# Substitutions in a minibinder against a Desulfobacteraceae response regulator

The target was a response regulator from unclassified Desulfobacteraceae, possibly a single domain of the protein.

Target sequence: MKKIKVMLVDDEEEFVTTLSERIKMRNFSSSVAFNGEQALQIVNDQVPDIMILDLKMPGIDGMEVLRRVKKAYPKVQVIILTGHGSEKDKKEALSLGAFGYLQKPVQIDELIRHIVKAHGAVADDT

Starting binder sequence: MTLEELVDALLEIADIEDPDEMEEYAKEIFEEFLKDNPENRDLVRRFERRFLRVIRFYRDSKEDGGEEARREFKRKYRTILSLLELAYQ

The predicted pose of the binder on its target:
């Protein structure tokens, strides 16, 4: 059975590497990026199934990453996971095609449920 | 006190207006949690220090930073909360 490929994008290195380890323990494939530029490079090399994406990052912010990824790779499901966002940010992310919008803190089981649901939504389209 | 109850209490503390009050309540909640959960004392104390550091930084930046300082505080604080949940389990 092929593992779901999850890419995590967040400039908080300790958080994102710890989250990646916990996701791998749940039998997922996981890669990490610490900024938007790195995320876009990695996506071009290895297209993920799911991207967990922070909005507030230095350089290219998460909204711009979302826009570019959904344009170039529309089957990649993007779930926003952010520490502080507005209702305007949520509406914009969903309008750009984000599958979900989560605010930190989120329990790992809840995040996993969103990942599985996002992956299943792609399969249903086929 | 459970980890979930600790996280919920720390979230409520982040909404307190006075950073000195935030700090005092955070110390009290961590002490209460450790009474019931002594086996992870070193890990919990490391997180307590991180939360207090973020609160103190916010206190120092609040006068000049206004709403931006508040948003940055909440962003950092909530990321540390997520990390606590991940690391404790």
């Amino acid at each position: 059975m092929k593992k779901i490929k999850v890419m995590l994008v967040d400039d908080e290195e300790e958080f994102v590497t710890t989250l990646s380890e916990r996701i791998k323990m749940r039998n997922f494939s996981s890669s990490v990026a610490f900024n938007g530029e790195q995320a876009l490079q990695i996506v071009n090399d290895q297209v993920p199934d799911i991207m967990i994406l922070d909005l507030k990052m230095p350089g290219i912010d998460g909204m711009e990453v979302l826009r570019r990824v959904k344009k170039a790779y529309p089957k990649v499901q993007v779930i926003i996971l952010t520490g502080h966002g507005s209702e305007k940010d949520k509406k914009e992310a969903l309008s750009l095609g984000a599958f979900g919008y989560l605010q930190k803190p989120v329990q790992i089981d809840e995040l996993i449920r969103h990942i599985v649901k996002a992956h299943g939504a792609v399969a249903d389209d086929t | 006190m459970t980890l979930e109850e600790l996280v919920d209490a720390l979230l409520e503390i982040a909404d307190i207006e006075d950073p000195d009050e935030m700090e005092e309540y955070a110390k009290e909640i961590f002490e209460e949690f450790l009474k019931d959960n002594p086996e992870n004392r070193d890990l919990v104390r490391r997180f307590e220090r991180r939360f207090l550091r973020v609160i103190r930084f916010y206190r120092d930046s609040k006068e000049d930073g206004g709403e931006e300082a508040r948003r940055e505080f909440k962003r950092k604080y909530r990321t540390i909360l997520s990390l606590l949940e991940l690391a404790y389990q």

All structures and binding outcomes described here were predicted by computation, and none was measured experimentally.

## Trial 1: R71M + L86F + Q89R

In the binder's fourth helix, R71 lay against target H84, while L86 contacted target F15, T18, L19, R22 and I108. The terminal Q89 made a backbone hydrogen bond to target R22. Predicted binding was essentially unchanged, and the starting design remained the running best. M71 still met H84, F86 no longer packed against R22 or I108, and R89 only grazed the target. Binder L83 gained contact with target F15, which may have offset these losses.

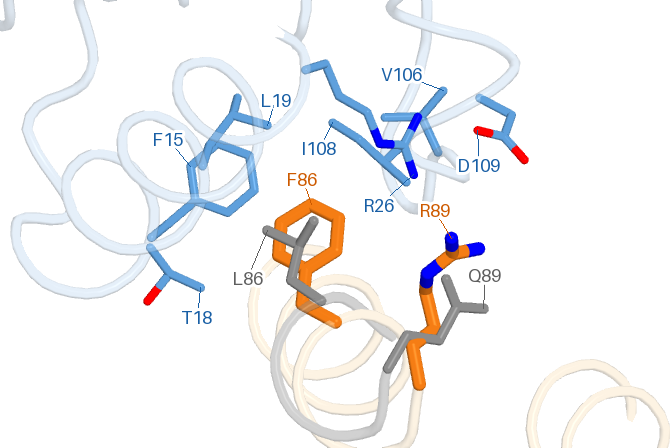
L86F and Q89R near target F15, T18, L19 and I108, with old side chains in gray, new ones in orange and target residues in blue. Each close-up shows one of several predicted models, with close polar atoms joined by dashes; the text goes by what most predictions agree on, which may be fewer bonds.

## Trial 2: R71D + S82P + L86Y

Binder R71 touched target H84, S82 sat against target F15 and P105, and L86 covered the patch around target L19. The predicted loss was large, and the variant was discarded. No reliable pose emerged. Proline lacks the amide hydrogen needed within a helix and may have distorted helix 4, although the other substitutions could also have contributed.

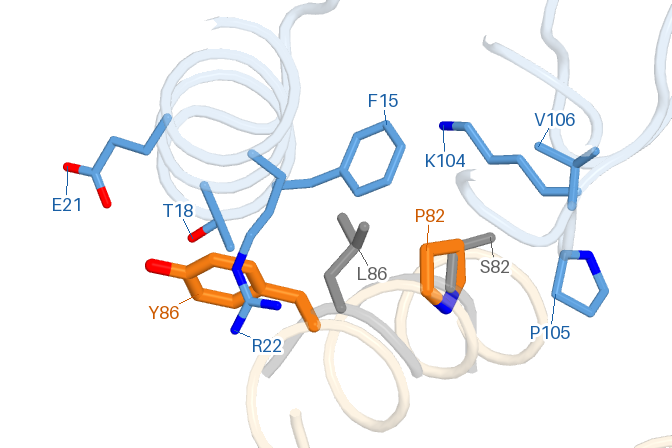
L86Y and S82P, laid onto the earlier design's pose, near target F15, T18, R22 and P105.

## Trial 3: K74I + S82T + E85Y

Along binder helix 4, K74 only brushed target G83 and H84, S82 contacted target F15 and P105, and E85 rested on target Q107. Predicted binding was improved, making this variant the running best. I74 packed against H84, T82 added a hydrogen bond to the backbone of target V106, and Y85 spread across target P105, V106 and Q107. Binder V7 also reached P105. Fuller coverage of these target loops plausibly explained the gain, but no substitution could be credited individually.

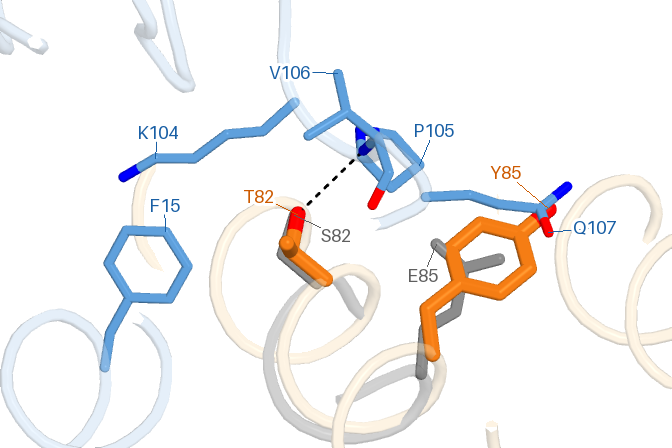
S82T and E85Y beside target F15, P105, V106 and Q107.

## Trial 4: L11W + R78Q

L11, in binder helix 1, contacted target P105. R78, in helix 4, lay along target G83, Q103 and K104 and hydrogen-bonded to the K104 backbone. Predicted binding was sharply reduced, so neither substitution was kept. The variant could not be placed with confidence. Tryptophan may have crowded the space beside P105, and glutamine may have been too short to replace arginine.

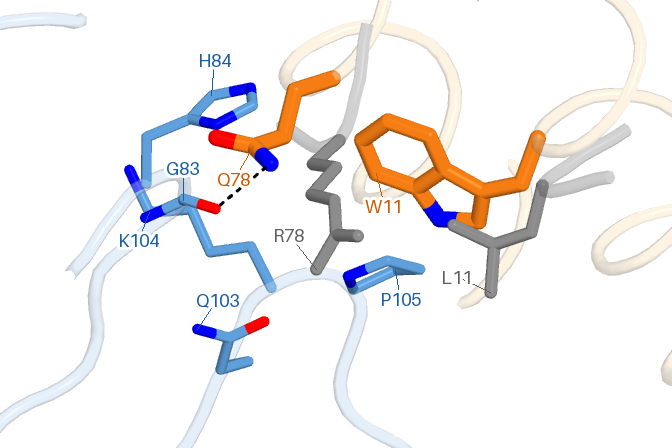
R78Q and L11W with target G83, Q103, K104 and P105.

## Trial 5: R75K + L86R

In the running best, binder R75 formed a salt bridge with target D11 and touched target K56. Binder L86 contacted target F15, T18, L19 and I108. This pair gave a large predicted loss and was dropped. Its pose was uncertain. R75K preserved the charge, so the likelier cause was L86R, which would bring a positive charge into a largely nonpolar site next to target R22.

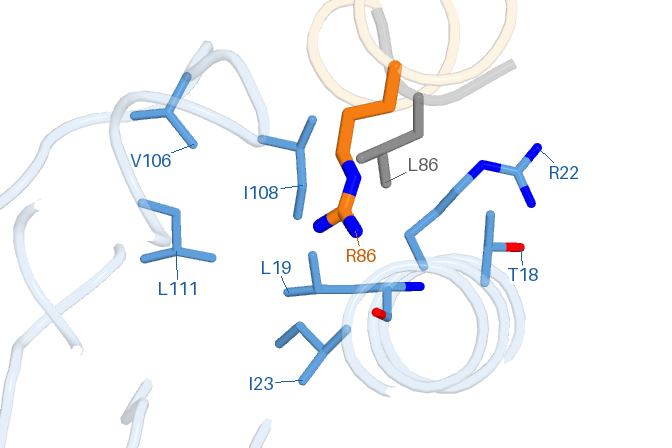
L86R, laid onto the earlier design's pose, among target T18, L19, R22 and I108.

## Trial 6: L11Y + T79E + L81H

Binder L11 and L81 both rested on target P105, while T79 contacted target E12 and F15 and hydrogen-bonded to target K104. Predicted binding was greatly reduced, and the running best stood. With no dependable pose, the cause remained open. Glutamate might have been repelled by E12, and the more polar rings might have fitted P105 less well than the leucines.

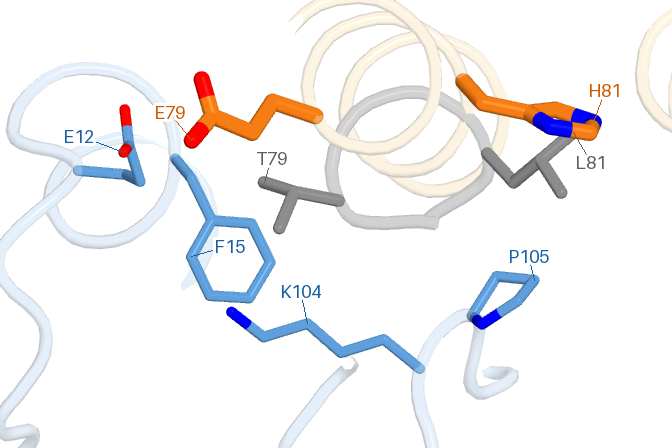
T79E and L81H near target E12, F15, K104 and P105.

## Trial 7: L11Y + L86K

Binder L11 touched target P105, and L86 occupied the site formed by target F15, T18, L19 and I108. A large predicted loss followed, and the variant was set aside. No convincing complex was obtained. Burying lysine's charge would probably be costly, but L11Y had also appeared in the unfavorable trial 6, so either substitution could have been responsible.

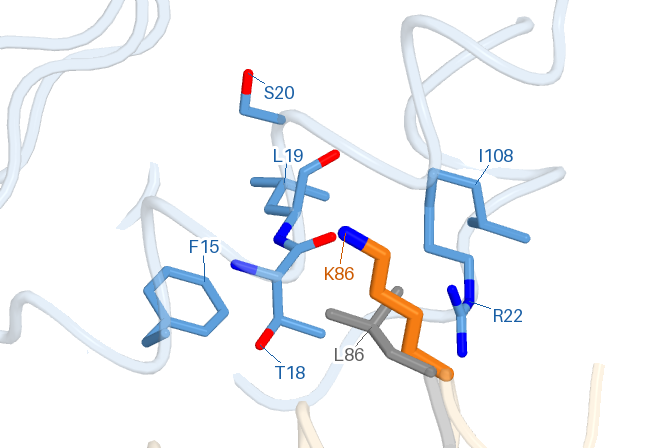
L86K, laid onto the earlier design's pose, near target F15, T18, L19 and I108.

## Trial 8: L11M + T82I + L83I

Binder L11 contacted target P105, L83 lay on target F15 and T18, and T82 touched F15 and P105 while hydrogen-bonding to the target V106 backbone. Predicted binding was reduced, and none of the substitutions was retained. M11 made no stable contact, I83 shifted from T18 toward target E14, and I82, lacking a hydroxyl, lost the hydrogen bond. Binder R75 also lost its salt bridge to target D11. New hydrogen bonds from binder A87 and Q89 apparently did not compensate.

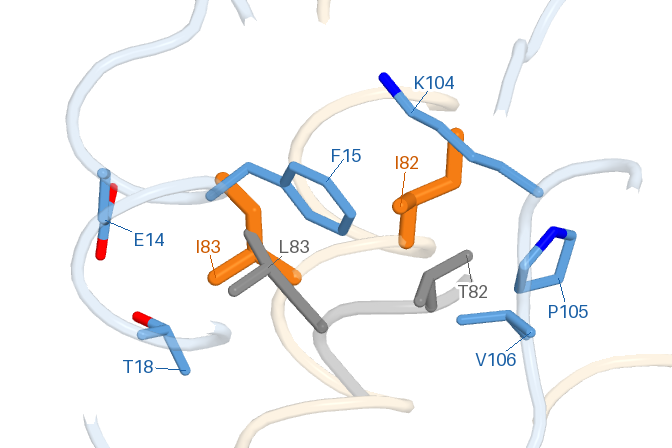
T82I and L83I beside target E14, F15, T18 and V106.

## Trial 9: T2S + A87M

T2, in the binder's N-terminal loop, had no persistent target contact, and A87, late in helix 4, only skimmed target R22. The result was a predicted gain, and both substitutions entered the running best. S2 likewise made no steady contact, M87 lightly brushed target E14, T18 and R22, and binder T82 lost its packing against target P105. These contacts did not explain the improvement.

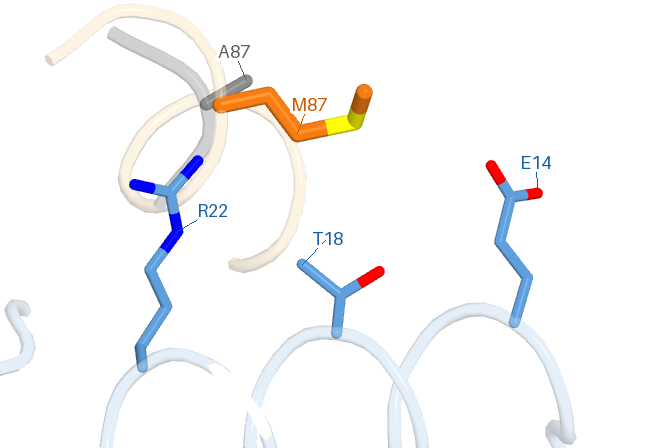
A87M near target E14, T18 and R22.

## Trial 10: R78L + Y85D + M87R

Binder R78 contacted target G83, Q103 and K104, Y85 covered target P105 through Q107, and M87 lay loosely near target E14, T18 and R22. Predicted binding was strongly reduced, so the variant was not pursued. L78 lost Q103 and the hydrogen bond to the K104 backbone, D85 made only a hydrogen bond to Q107, and binder T82 lost its bond to target V106. R87 gained a salt bridge with E14, but the weakened hold on the target loop probably outweighed it.

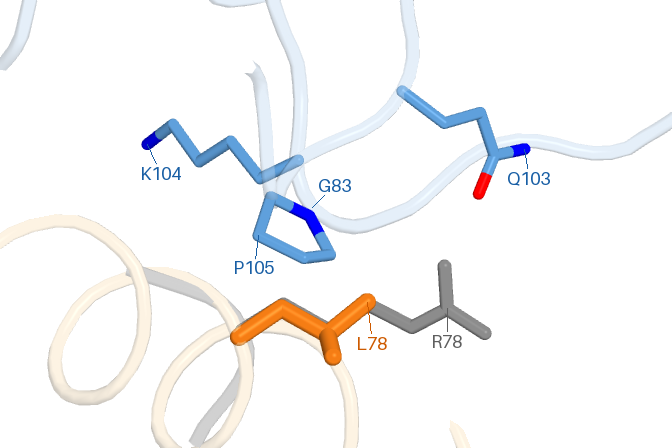
R78L beside target G83, Q103, K104 and P105.

## Trial 11: T82A + L86W

Binder T82 touched target F15 and V106 and hydrogen-bonded to the V106 backbone, while L86 contacted target F15, T18, L19, R22 and I108. The pair was rejected after a large predicted loss. A82 could not make the hydroxyl's bond. W86 formed its own bond to the V106 backbone but stopped packing against T18, R22 and I108. Binder V7, I74 and R75 also lost interactions, suggesting that the bulky ring or the smaller residue at 82 had shifted the binder.

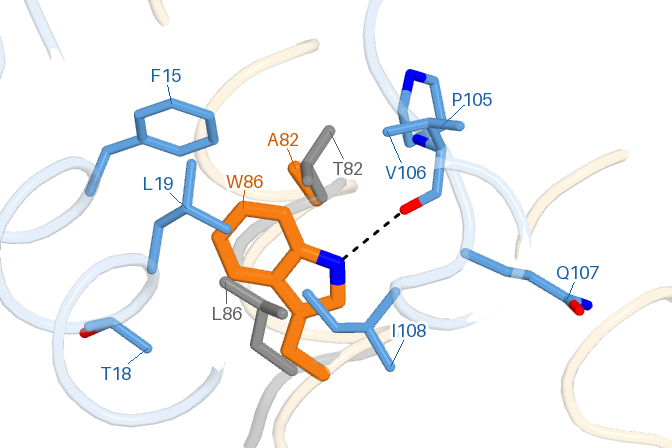
L86W and T82A with target F15, L19, V106 and I108.

## Trial 12: R71E + L86K

Binder R71 lay against target H84, and L86 sat in the nonpolar patch beside target R22. Predicted binding was again greatly reduced, leaving the running best in place. The binder had no well-defined pose. This resembled trials 5 and 7 and supported the inference that position 86 tolerated positive charge poorly, although the charge reversal at 71 may have mattered too.

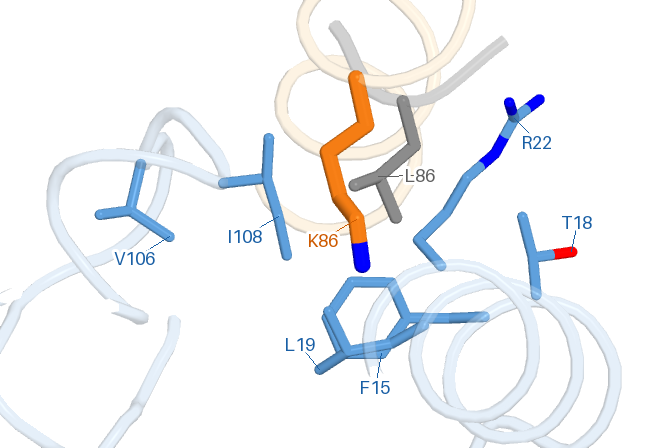
L86K, laid onto the earlier design's pose, beside target F15, L19, R22 and I108.

## Trial 13: R78M + L81Q

Binder R78 spanned target G83, Q103 and K104 and bonded to the K104 backbone, while L81 touched target P105. There was a predicted loss, and both substitutions were discarded. Q81 still contacted P105. M78 kept G83 and K104 but lost Q103 and the hydrogen bond, as leucine had in trial 10. This suggested that arginine's polar tip contributed something a nonpolar chain could not.

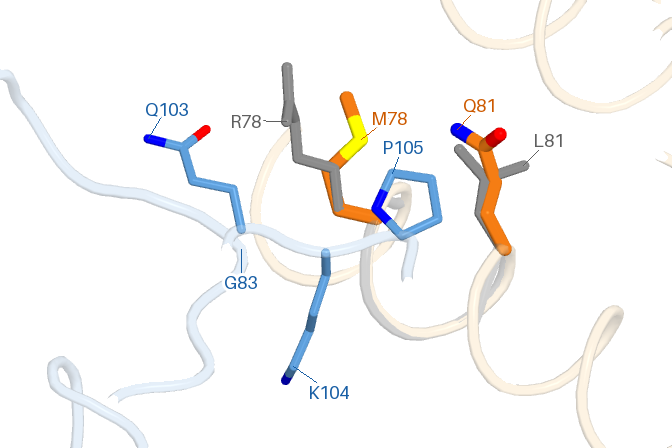
R78M and L81Q near target G83, Q103, K104 and P105.

## Trial 14: L83M + L86F

Binder L83 rested on target E14 and T18, next to L86 in its site between target F15 and I108. Predicted binding was reduced, and the running best was retained. M83 exchanged T18 for F15, and F86 extended to target V106 and Q107. However, binder T82 lost its hydrogen bond to V106, and R78 lost contact with target Q103. The ring's wider reach may have disturbed neighboring interactions, although phenylalanine had been tolerated in trial 1.

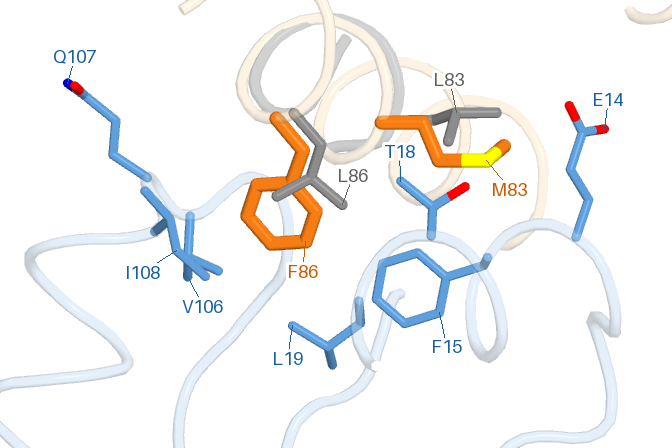
L86F and L83M among target E14, F15, T18, V106 and Q107.

## Trial 15: L81F + Y85W

One turn apart on binder helix 4, L81 contacted target P105 and Y85 lay over target P105, V106 and Q107. The predicted loss was large, and the variant went no further. No trustworthy pose was found. Enlarging both side chains may have overcrowded the surface around P105.

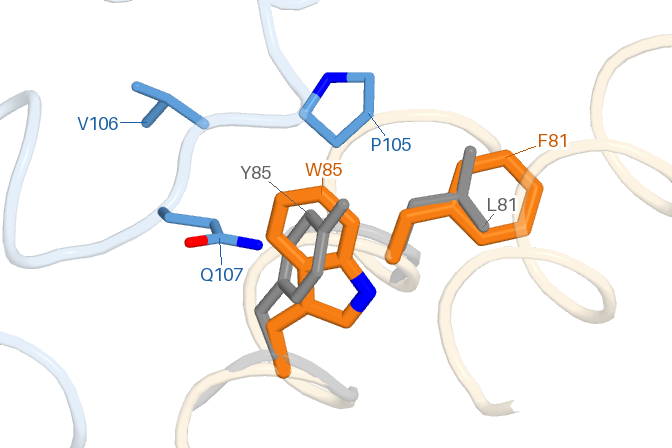
Y85W and L81F beside target P105, V106 and Q107.

## Trial 16: R50T + R71S

R50, in binder helix 3, formed a salt bridge with target E14, and binder R71 packed against target H84. Predicted binding was improved, and this variant became the running best. S71 kept the packing and added a hydrogen bond to H84. T50 had no stable target contact, but binder R46 took over the salt bridge to E14, while R75 lost one to target E12. The new hydrogen bond may have helped, though the substitutions were not tested separately.

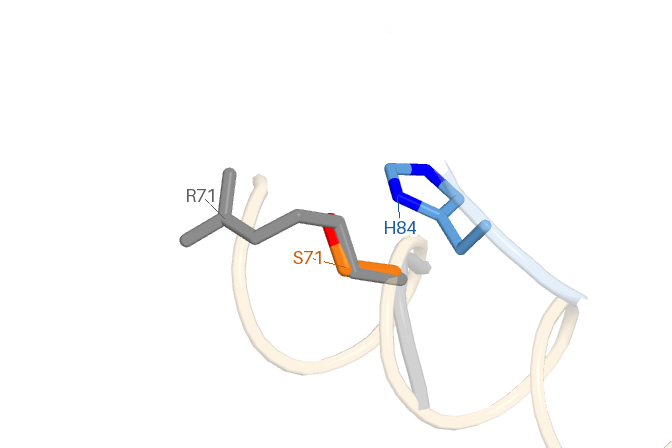
R71S beside target H84.

## Trial 17: S71D + L83H

Binder S71 touched and hydrogen-bonded to target H84, and L83 contacted target E14, F15 and T18. These substitutions produced a predicted loss and were not carried forward. D71 preserved the H84 interactions, and H83 kept leucine's partners while adding a hydrogen bond to T18. Binder R46, however, lost its salt bridge to E14. That loss, or a more polar side chain against F15, could have accounted for the result.

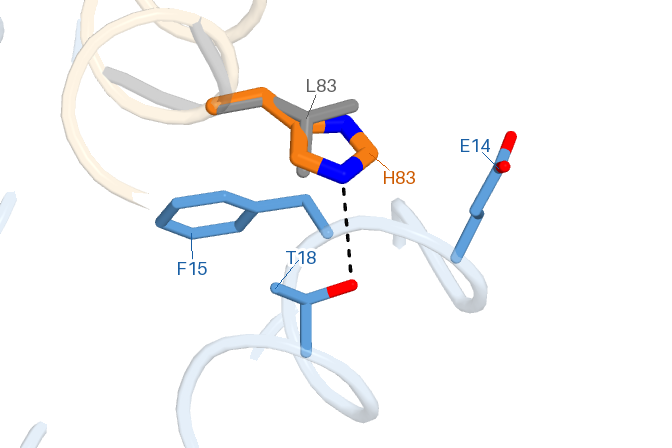
L83H near target E14, F15 and T18.

## Trial 18: R46Q + L83Y + L86F

Binder R46 paired with target E14, L83 lay on target E14, F15 and T18, and L86 contacted target F15, T18, L19 and I108. Predicted binding was sharply reduced, so the running best was kept. Q46 made no lasting contact, Y83 lost F15, and F86 lost T18. Removing the salt bridge while fitting larger rings against the target helix probably combined to cause the loss.

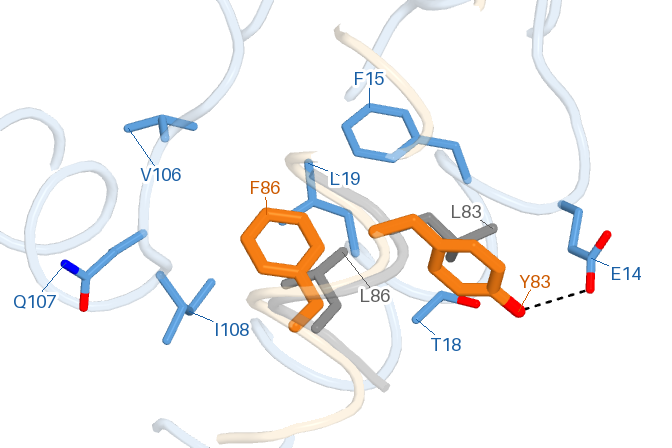
L86F and L83Y with target E14, F15, T18, L19 and I108.

## Final design

The best design overall came from trial 16 and carried T2S + R50T + R71S + K74I + S82T + E85Y + A87M. Its interface was modelled with confidence, and its predicted binding was greatly improved over the start.

Final binder sequence: MSLEELVDALLEIADIEDPDEMEEYAKEIFEEFLKDNPENRDLVRRFERTFLRVIRFYRDSKEDGGEEARSEFIRKYRTILTLLYLMYQ

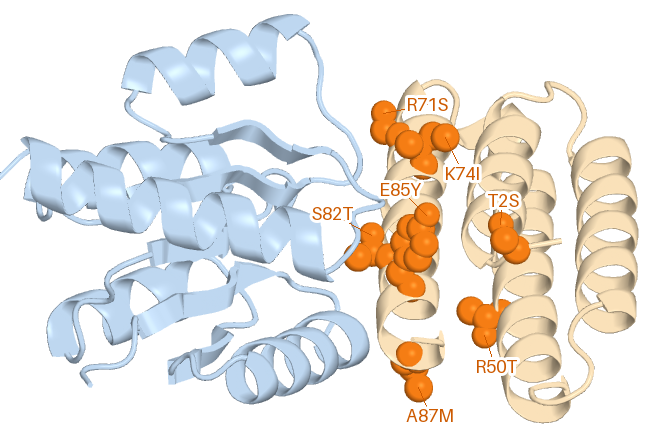
The final complex, with the target in pale blue, the binder in pale orange and side chains that differ from the start as orange spheres.

## What the predictions favor

Binder helix 4 carried most of the modelled interface. Against the target helix bearing F15, T18 and L19, the predictions favored leucines at binder positions 83 and 86. Along the target loop from K104 to Q107, they favored R78 and T82 for backbone hydrogen bonds, T79 for a bond to K104, and Y85 with L11 and L81 for packing around P105. Target H84 was best met by a small hydrogen-bonding residue at binder position 71 and a nonpolar one at 74. Binder R46 and R75 supplied positive partners for target E14 and D11.

The predictions argued against positive charge or the largest rings at binder position 86, aromatic residues at 11, proline within helix 4, and loss of the arginine at 78 or the hydroxyl at 82. Because every trial combined substitutions, these preferences remain inferences about individual positions.